The target is a DUF1617 family protein from Bacillaceae.

Target sequence: MFKIKNVYLKEAAELLFNLTLKGKQSRHRTKLVNIMSDRLKEVEEQRVKLAKEYSYVDEKGNPKEENGRFQIEDHVGFQNEVEELFNEHLVVEGEDNRIMLQTVADALLKTDEEFSGQEAQVYDYLCQQFEDAK

Starting nanobody, numbered sequentially along the chain: QVQLQESGGGLVQPGGSLRLSCAASGRSLLFQRVSWFRQAPGKEREFVATAIFIIDRTFYADSVQGRFTVSRDNAKNTVYLQMNSLKPEDTAVYYCAIGDFLSVPGEPDYWGQGTQVTVSS

The two are predicted to dock like this:
């Protein structure tokens, strides 16, 4: 099974999205990016829920917000919960996904594209996660 | 490096409409938290709208809810702010900005130069 920490989802999806691919490789890369994007939506929903839980409340008992931001009361508690959420994994498994994962892993390992800095760290992480899934 | 360029500002009558554009180079806006802010003379910069397009999330300030809409053009790496039913109090310099969407929300990392919107009879 393929596993990826929530904290890497955005950058991993972006790296995969930007690969220049065609045909089957492009279709399968797009499918995996869509799976990652669906999880990103869930993670963001949970992060917003946590922000509301750890915010000051206004006079009506609603989470207090200013300029589109929740006003966090307990920063340590909030940060600890967000860290726990970000360390959880998206798991991609099952026979329906096996060929997709093999296709994307092969495309990623054989790409001629060059990566540097943070993008190179994301590339290395992704390659390791595909390798561990074997 | 990211560069942001707003355009589409101008003079419009109350009740009119205007569409602002924010074009980016160096990074896809699809994966960014893209925000619109505005600043009227003598006032603090205020939040207008934000979008995270890859997860289909948008938020609007109460003052613009129902009148303004954020959208994107995939082919052009461009975000739009459609402003309908404009009022004199919408007069401001409008800025687009981007930041990381998975970190604890904070100040945007990159700002555009701004575009003037004037709503006047």
């Amino acid at each position: 099974m393929f596993k990826i920490k929530n904290v890497y989802l955005k950058e991993a999806a972006e790296l995969l999205f930007n690969l220049t691919l065609k045909g089957k490789q492009s279709r399968h890369r797009t499918k995996l990016v869509n799976i990652m994007s669906d999880r990103l939506k869930e993670v963001e929903e949970q992060r917003v829920k946590l922000a509301k839980e750890y915010s000051y409340v206004d006079e009506k008992g609603n989470p207090k917000e200013e300029n589109g931001r929740f006003q966090i009361e307990d920063h340590v508690g909030f940060q600890n919960e967000v860290e726990e959420l970000f360390n959880e994994h998206l798991v991609v498994e099952g026979e329906d996904n096996r060929i997709m994962l093999q296709t994307v892993a092969d495309a990623l390992l054989k790409t001629d594209e060059e990566f540097s800095g943070q993008e190179a760290q994301v590339y290395d992480y992704l390659c390791q996660q595909f390798e561990d899934a074997k | 490096q990211v560069q942001l360029q707003e355009s589409g500002g101008g003079l419009v009558q109350p009740g009119g409409s205007l569409r602002l554009s924010c074009a980016a180079s160096g990074r896809s806006l699809l994966f960014q938290r893209v925000s619109w802010f505005r600043q009227a003379p003598g006032k603090e910069r205020e939040f207008v709208a934000t979008a995270i397009f890859i997860i289909d999330r948008t938020f609007y300030a109460d003052s613009v809810q129902g009148r303004f809409t954020v959208s994107r053009d995939n082919a052009k790496n461009t975000v739009y702010l459609q402003m309908n039913s404009l009022k004199p109090e919408d007069t401001a310099v409008y800025y687009c900005a981007i930041g990381d969407f998975l970190s604890v929300p904070g100040e945007p990392d990159y700002w555009g130069q701004g575009t003037q919107v004037t709503v006047s009879s």

All structures here are models, and computation rather than measurement decides whether a mutation strengthens, weakens or maintains binding.

## Step 1: L102F

Problem: What does L102F, in the binder's CDR3, do to the starting design?

Solution: It is predicted to stabilize the complex and becomes the current lead. Leucine rests against target L40 and F86. Phenylalanine keeps both, reaches V43 and R47, and makes a backbone hydrogen bond with R47, suggesting that the larger ring fills this mostly nonpolar patch better. Elsewhere, binder Q32 and R45 gain hydrogen bonds to target E14 and N67, while binder G106 loses one to R69.

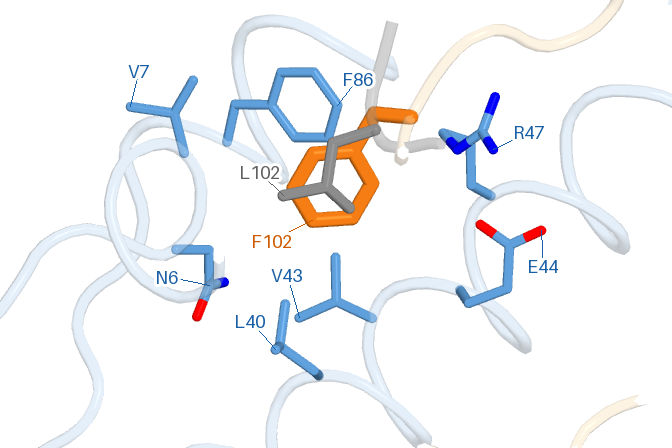
L102F near target L40, V43, R47 and F86, with the old side chain gray, the new one orange and target residues blue. The close-ups each come from a single predicted structure, whose polar contacts are dashed; the description keeps to bonds found in a majority of the models.

## Step 2: F102Q

Problem: How does a polar side chain, F102Q, fare at the same position?

Solution: It scores below the current lead. Glutamine retains only target F86, probably because its amide is a poor substitute for a ring beside L40 and V43. The salt bridge from binder R33 to target E44 also disappears.

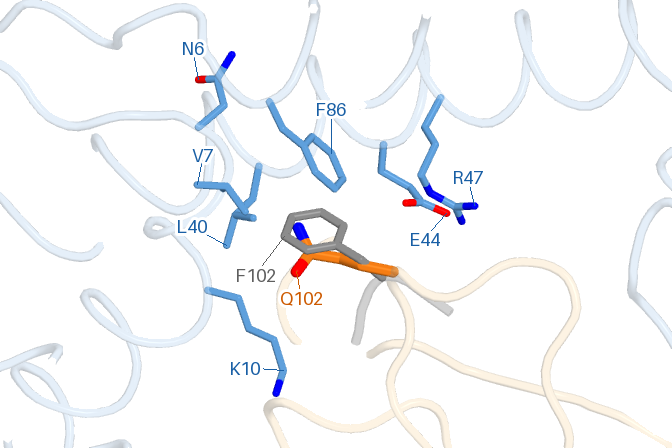
F102Q near target L40, R47 and F86.

## Step 3: R33L

Problem: What follows from R33L in CDR1?

Solution: The variant ranks far lower, and the model cannot place it reliably. Arginine pairs with target E44, which leucine cannot do. That salt bridge seems to outweigh any repulsion from nearby target R47.

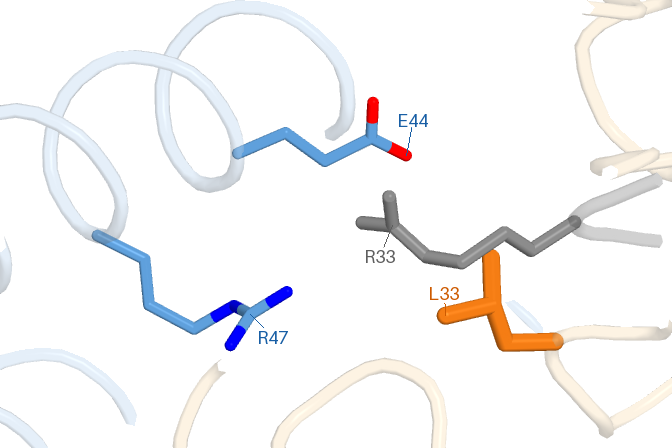
R33L beside target E44 and R47.

## Step 4: R27G, Q32H and F101Y

Problem: How do R27G and Q32H in CDR1 combine with F101Y in CDR3?

Solution: They come out far behind in the prediction, with no dependable pose. In the current lead, R27 forms a salt bridge with target E14, Q32 hydrogen-bonds to it, and F101 lies against target K10 and L40. All three change together, so this step cannot assign blame.

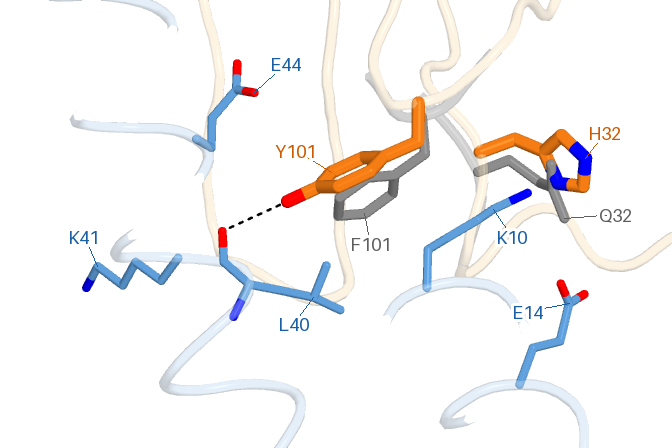
F101Y and Q32H near target K10, E14 and L40.

## Step 5: P105N

Problem: What is the effect of P105N in CDR3?

Solution: Predicted affinity is higher, and the mutation is carried forward. Both residues only graze target R69, so contacts do not explain the gain. Removing proline's backbone constraint may let the loop settle more comfortably.

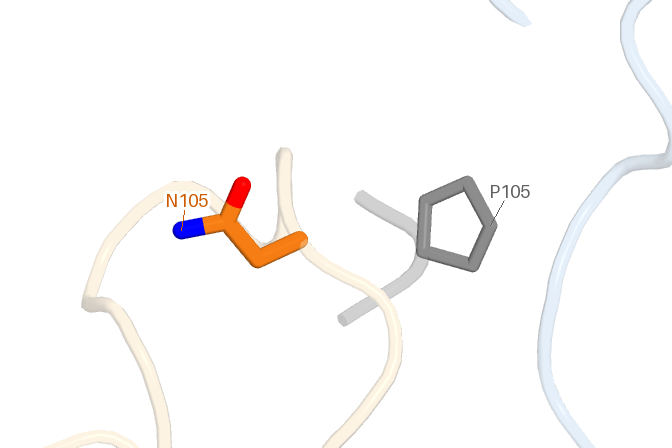
P105N, with the old binder laid onto the new pose and no target residue near enough to draw.

## Step 6: S103G

Problem: What happens when S103G removes a CDR3 side chain?

Solution: The design scores far below the current lead. Serine just brushes target R47, whereas glycine sits loosely by R69, F70 and I72 in a shifted pose. Binder R33 loses target E44, and binder L30 loses F17. Glycine's flexibility may unsettle the loop that presents F101 and F102.

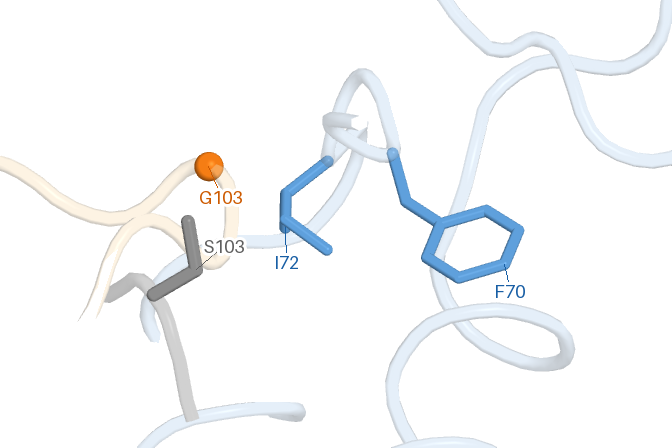
S103G near target F70 and I72, with the old binder laid onto the new pose.

## Step 7: G26N, N105R and D109S

Problem: What comes of G26N in CDR1 together with N105R and D109S in CDR3?

Solution: The trio ranks higher and becomes the current lead. None of the new residues contacts the target consistently, and of the old ones only N105 grazed it, at R69. Loop shape or the more positive net charge might contribute, but contacts offer no explanation and no single mutation can take the credit.

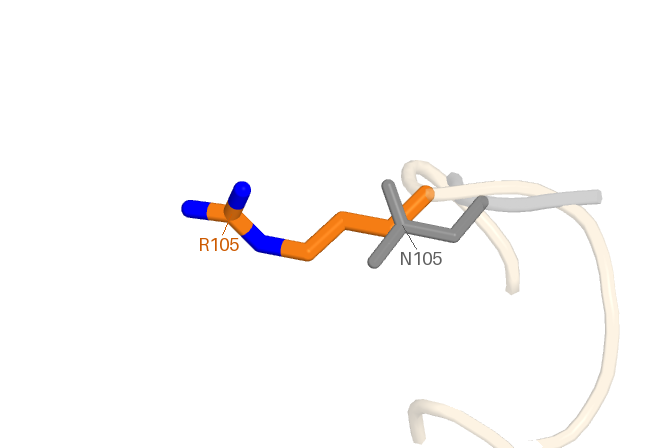
N105R, with no target residue close enough to draw.

## Step 8: F102D

Problem: How does a negative charge, F102D, fare in CDR3?

Solution: It is predicted to destabilize the complex greatly. The ring covers target L40, V43, E44, R47 and F86, while aspartate makes only slight contact with R47. The pose shifts and binder R33 loses its salt bridge. A short, charged group appears ill suited to this patch, despite the neighboring arginine.

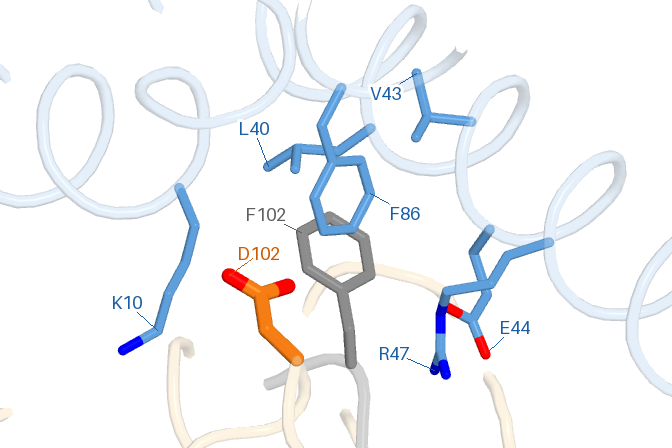
F102D among target L40, V43, E44, R47 and F86.

## Step 9: F31T

Problem: What does F31T do in CDR1?

Solution: Predicted affinity is much lower, and no trustworthy pose emerges. Phenylalanine lies across target A13, E14 and F17 on a helix. Threonine is probably too small and polar to cover that surface.

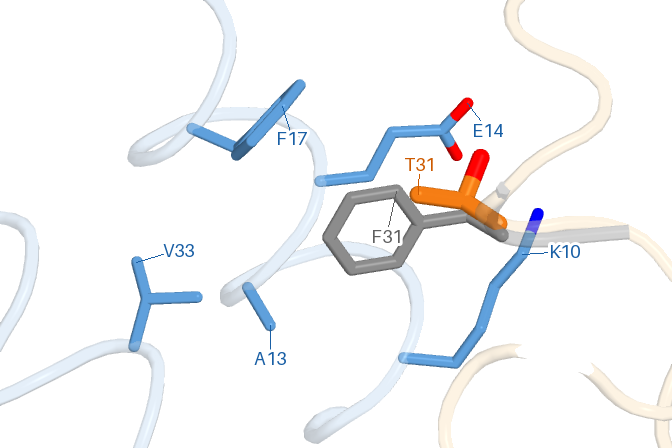
F31T near target A13, E14 and F17, with the variant laid onto the earlier design's pose.

## Step 10: I55Y

Problem: How does an aromatic residue, I55Y, fare in CDR2?

Solution: It ranks far lower. Tyrosine touches the same target residues as isoleucine, L40, K41 and E44, but binder framework residues R45 and F47 lose their backbone hydrogen bonds to target N67. The different side-chain shape may alter how the nanobody sits.

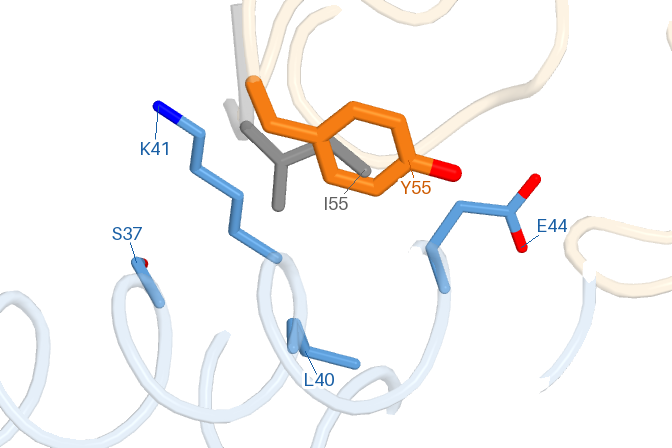
I55Y against target L40, K41 and E44.

## Step 11: Q32F

Problem: What results from Q32F in CDR1?

Solution: The variant comes out behind in the prediction. Glutamine hydrogen-bonds to target E14, while phenylalanine cannot and only skims K10 and E14. New CDR3 contacts with target R47, R69 and I72 apparently fail to compensate.

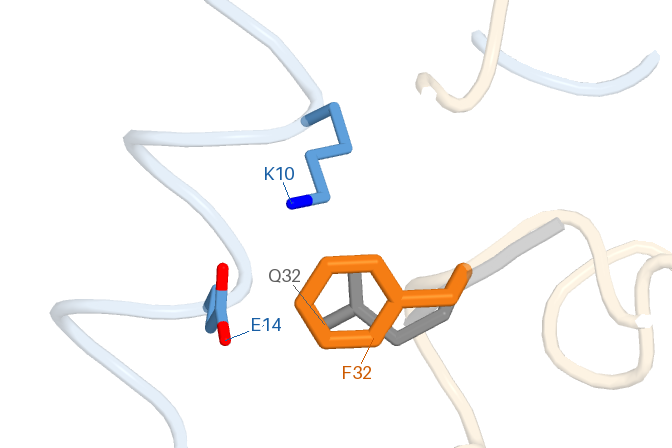
Q32F beside target K10 and E14.

## Step 12: R57Q

Problem: What happens when R57Q removes a charge from CDR2?

Solution: It scores about level with the current lead and is not adopted. Arginine lightly touches target E45 and V48, and glutamine does the same with E44 and V48. With no salt bridge to lose, the charge seems dispensable.

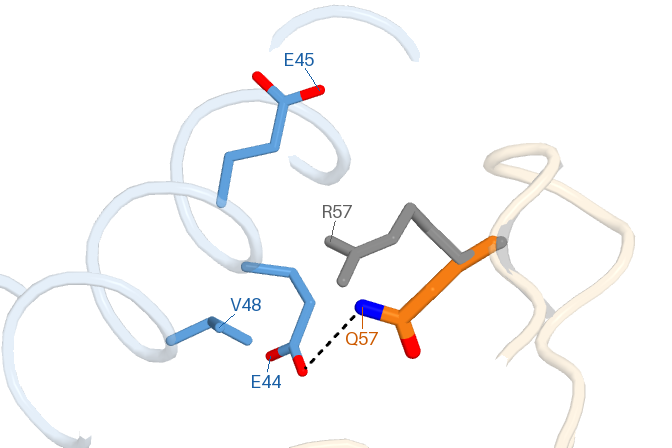
R57Q near target E44, E45 and V48.

## Step 13: Q32E, F102L and R105P

Problem: How does Q32E fare alongside F102L and R105P, which restore two starting residues?

Solution: The combination scores far below the current lead. Glutamate gains a salt bridge with target K10 but faces the like charge of E14. Leucine keeps only target L40 and F86, and proline grazes R69 and F78. Steps 1 and 5 suggest that both reversions cost something, and the effect of Q32E cannot be separated from theirs.

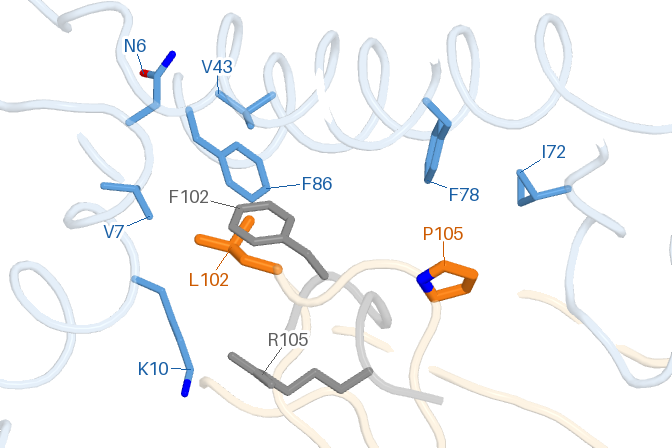
F102L and R105P near target V43, I72, F78 and F86.

## Step 14: F31G

Problem: What follows from F31G in CDR1?

Solution: It comes out far behind in the prediction, and its placement is uncertain. Glycine has no side chain to lay against target A13, E14 and F17. As with threonine, losing the ring is the likely cause.

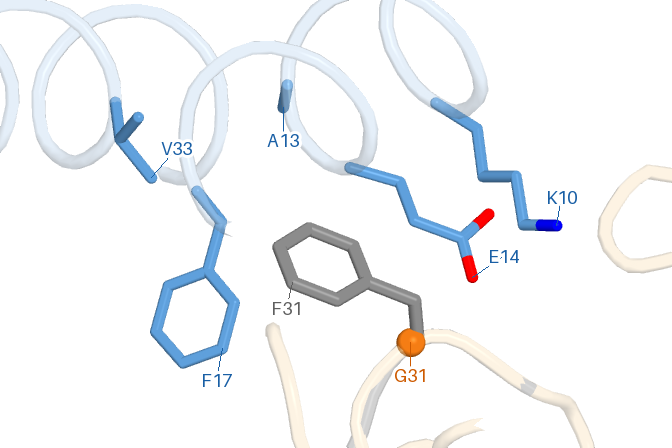
F31G near target A13, E14 and F17, with the variant laid onto the earlier design's pose.

## Step 15: F101Y

Problem: What does F101Y, which adds a hydroxyl, do on its own?

Solution: Predicted affinity is much lower. Tyrosine still meets target K10 and L40, but neighboring binder F102 loses its contacts with E44 and R47, including the backbone hydrogen bond. Accommodating the hydroxyl may displace the loop. This mutation could alone account for the drop in step 4, though it does not clear the other two.

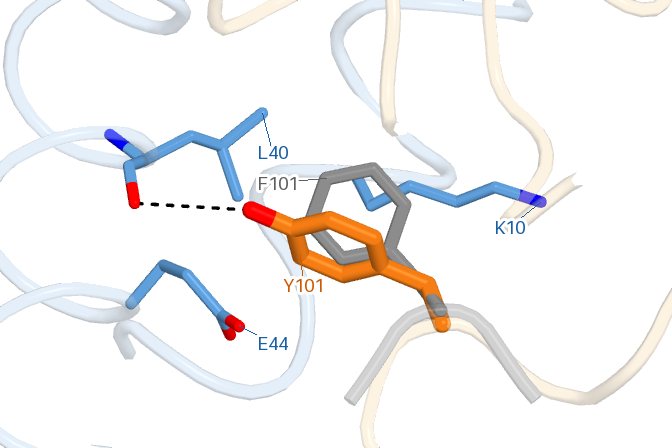
F101Y near target K10, L40 and E44.

## Step 16: G106V

Problem: What is the effect of G106V in CDR3?

Solution: The ranking is essentially unchanged, and the current lead stays. Valine rests against target R69, which glycine only brushes. Extra contact with this loop residue appears to add little.

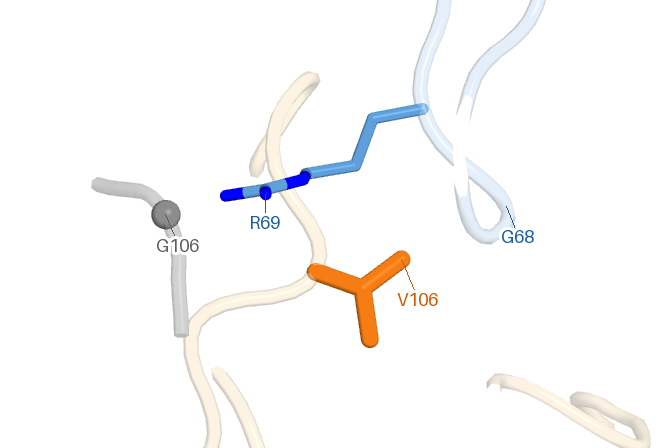
G106V beside target G68 and R69.

## Step 17: F31L

Problem: How does a nonpolar, aliphatic side chain, F31L, fare in CDR1?

Solution: It is predicted to destabilize the complex severely. Leucine keeps target E14 but loses A13 and F17. The pose shifts, separating binder L30 from F17 and binder R33 from E44. Taken with threonine and glycine, this suggests that the site needs the ring's breadth as well as nonpolar character.

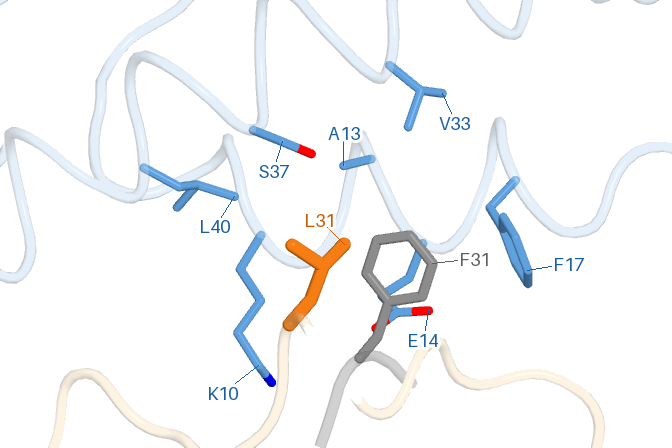
F31L near target A13, E14 and F17.

## Step 18: I55M

Problem: What does I55M do in CDR2?

Solution: It ranks far lower. Methionine keeps target L40, K41 and E44, while binder R45 loses its hydrogen bond to N67. The local contacts do not explain so large a drop, but since tyrosine also falls far behind, isoleucine's compact, branched shape may matter.

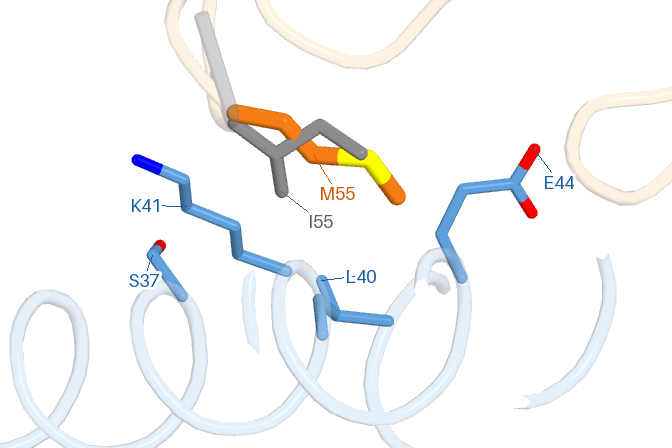
I55M against target L40, K41 and E44.

## What the predictions favor

The best design is the lead from step 7, which differs from the start by G26N, L102F, P105R and D109S. It ranks far higher than the starting nanobody, and its modelled interface is moderately confident.

Final sequence: QVQLQESGGGLVQPGGSLRLSCAASNRSLLFQRVSWFRQAPGKEREFVATAIFIIDRTFYADSVQGRFTVSRDNAKNTVYLQMNSLKPEDTAVYYCAIGDFFSVRGEPSYWGQGTQVTVSS

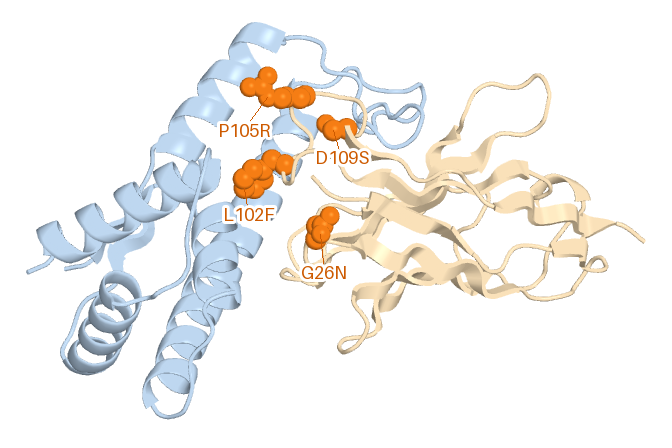
The final complex, with the target pale blue, the binder pale orange and side chains that differ from the start as orange spheres.

The predictions favor three binder phenylalanines on the target's helices: F31 over A13, E14 and F17, F101 against K10 and L40, and F102 on the patch of L40, V43, R47 and F86. They also favor branched I55 against target L40, K41 and E44. Among polar residues, they prefer positively charged R33 paired with target E44, and Q32 hydrogen-bonded to target E14. Binder R27, L30, I54 and framework residues R45 and F47 also make contacts, but none is tested alone.

Binder positions 57 and 106 tolerate the substitutions tried. The changes to avoid, by these predictions, are smaller or polar residues at binder positions 31 and 102, a hydroxyl on F101, tyrosine or methionine at 55, loss of the charge at 33 or the hydrogen bond at 32, glycine at 103 and proline at 105.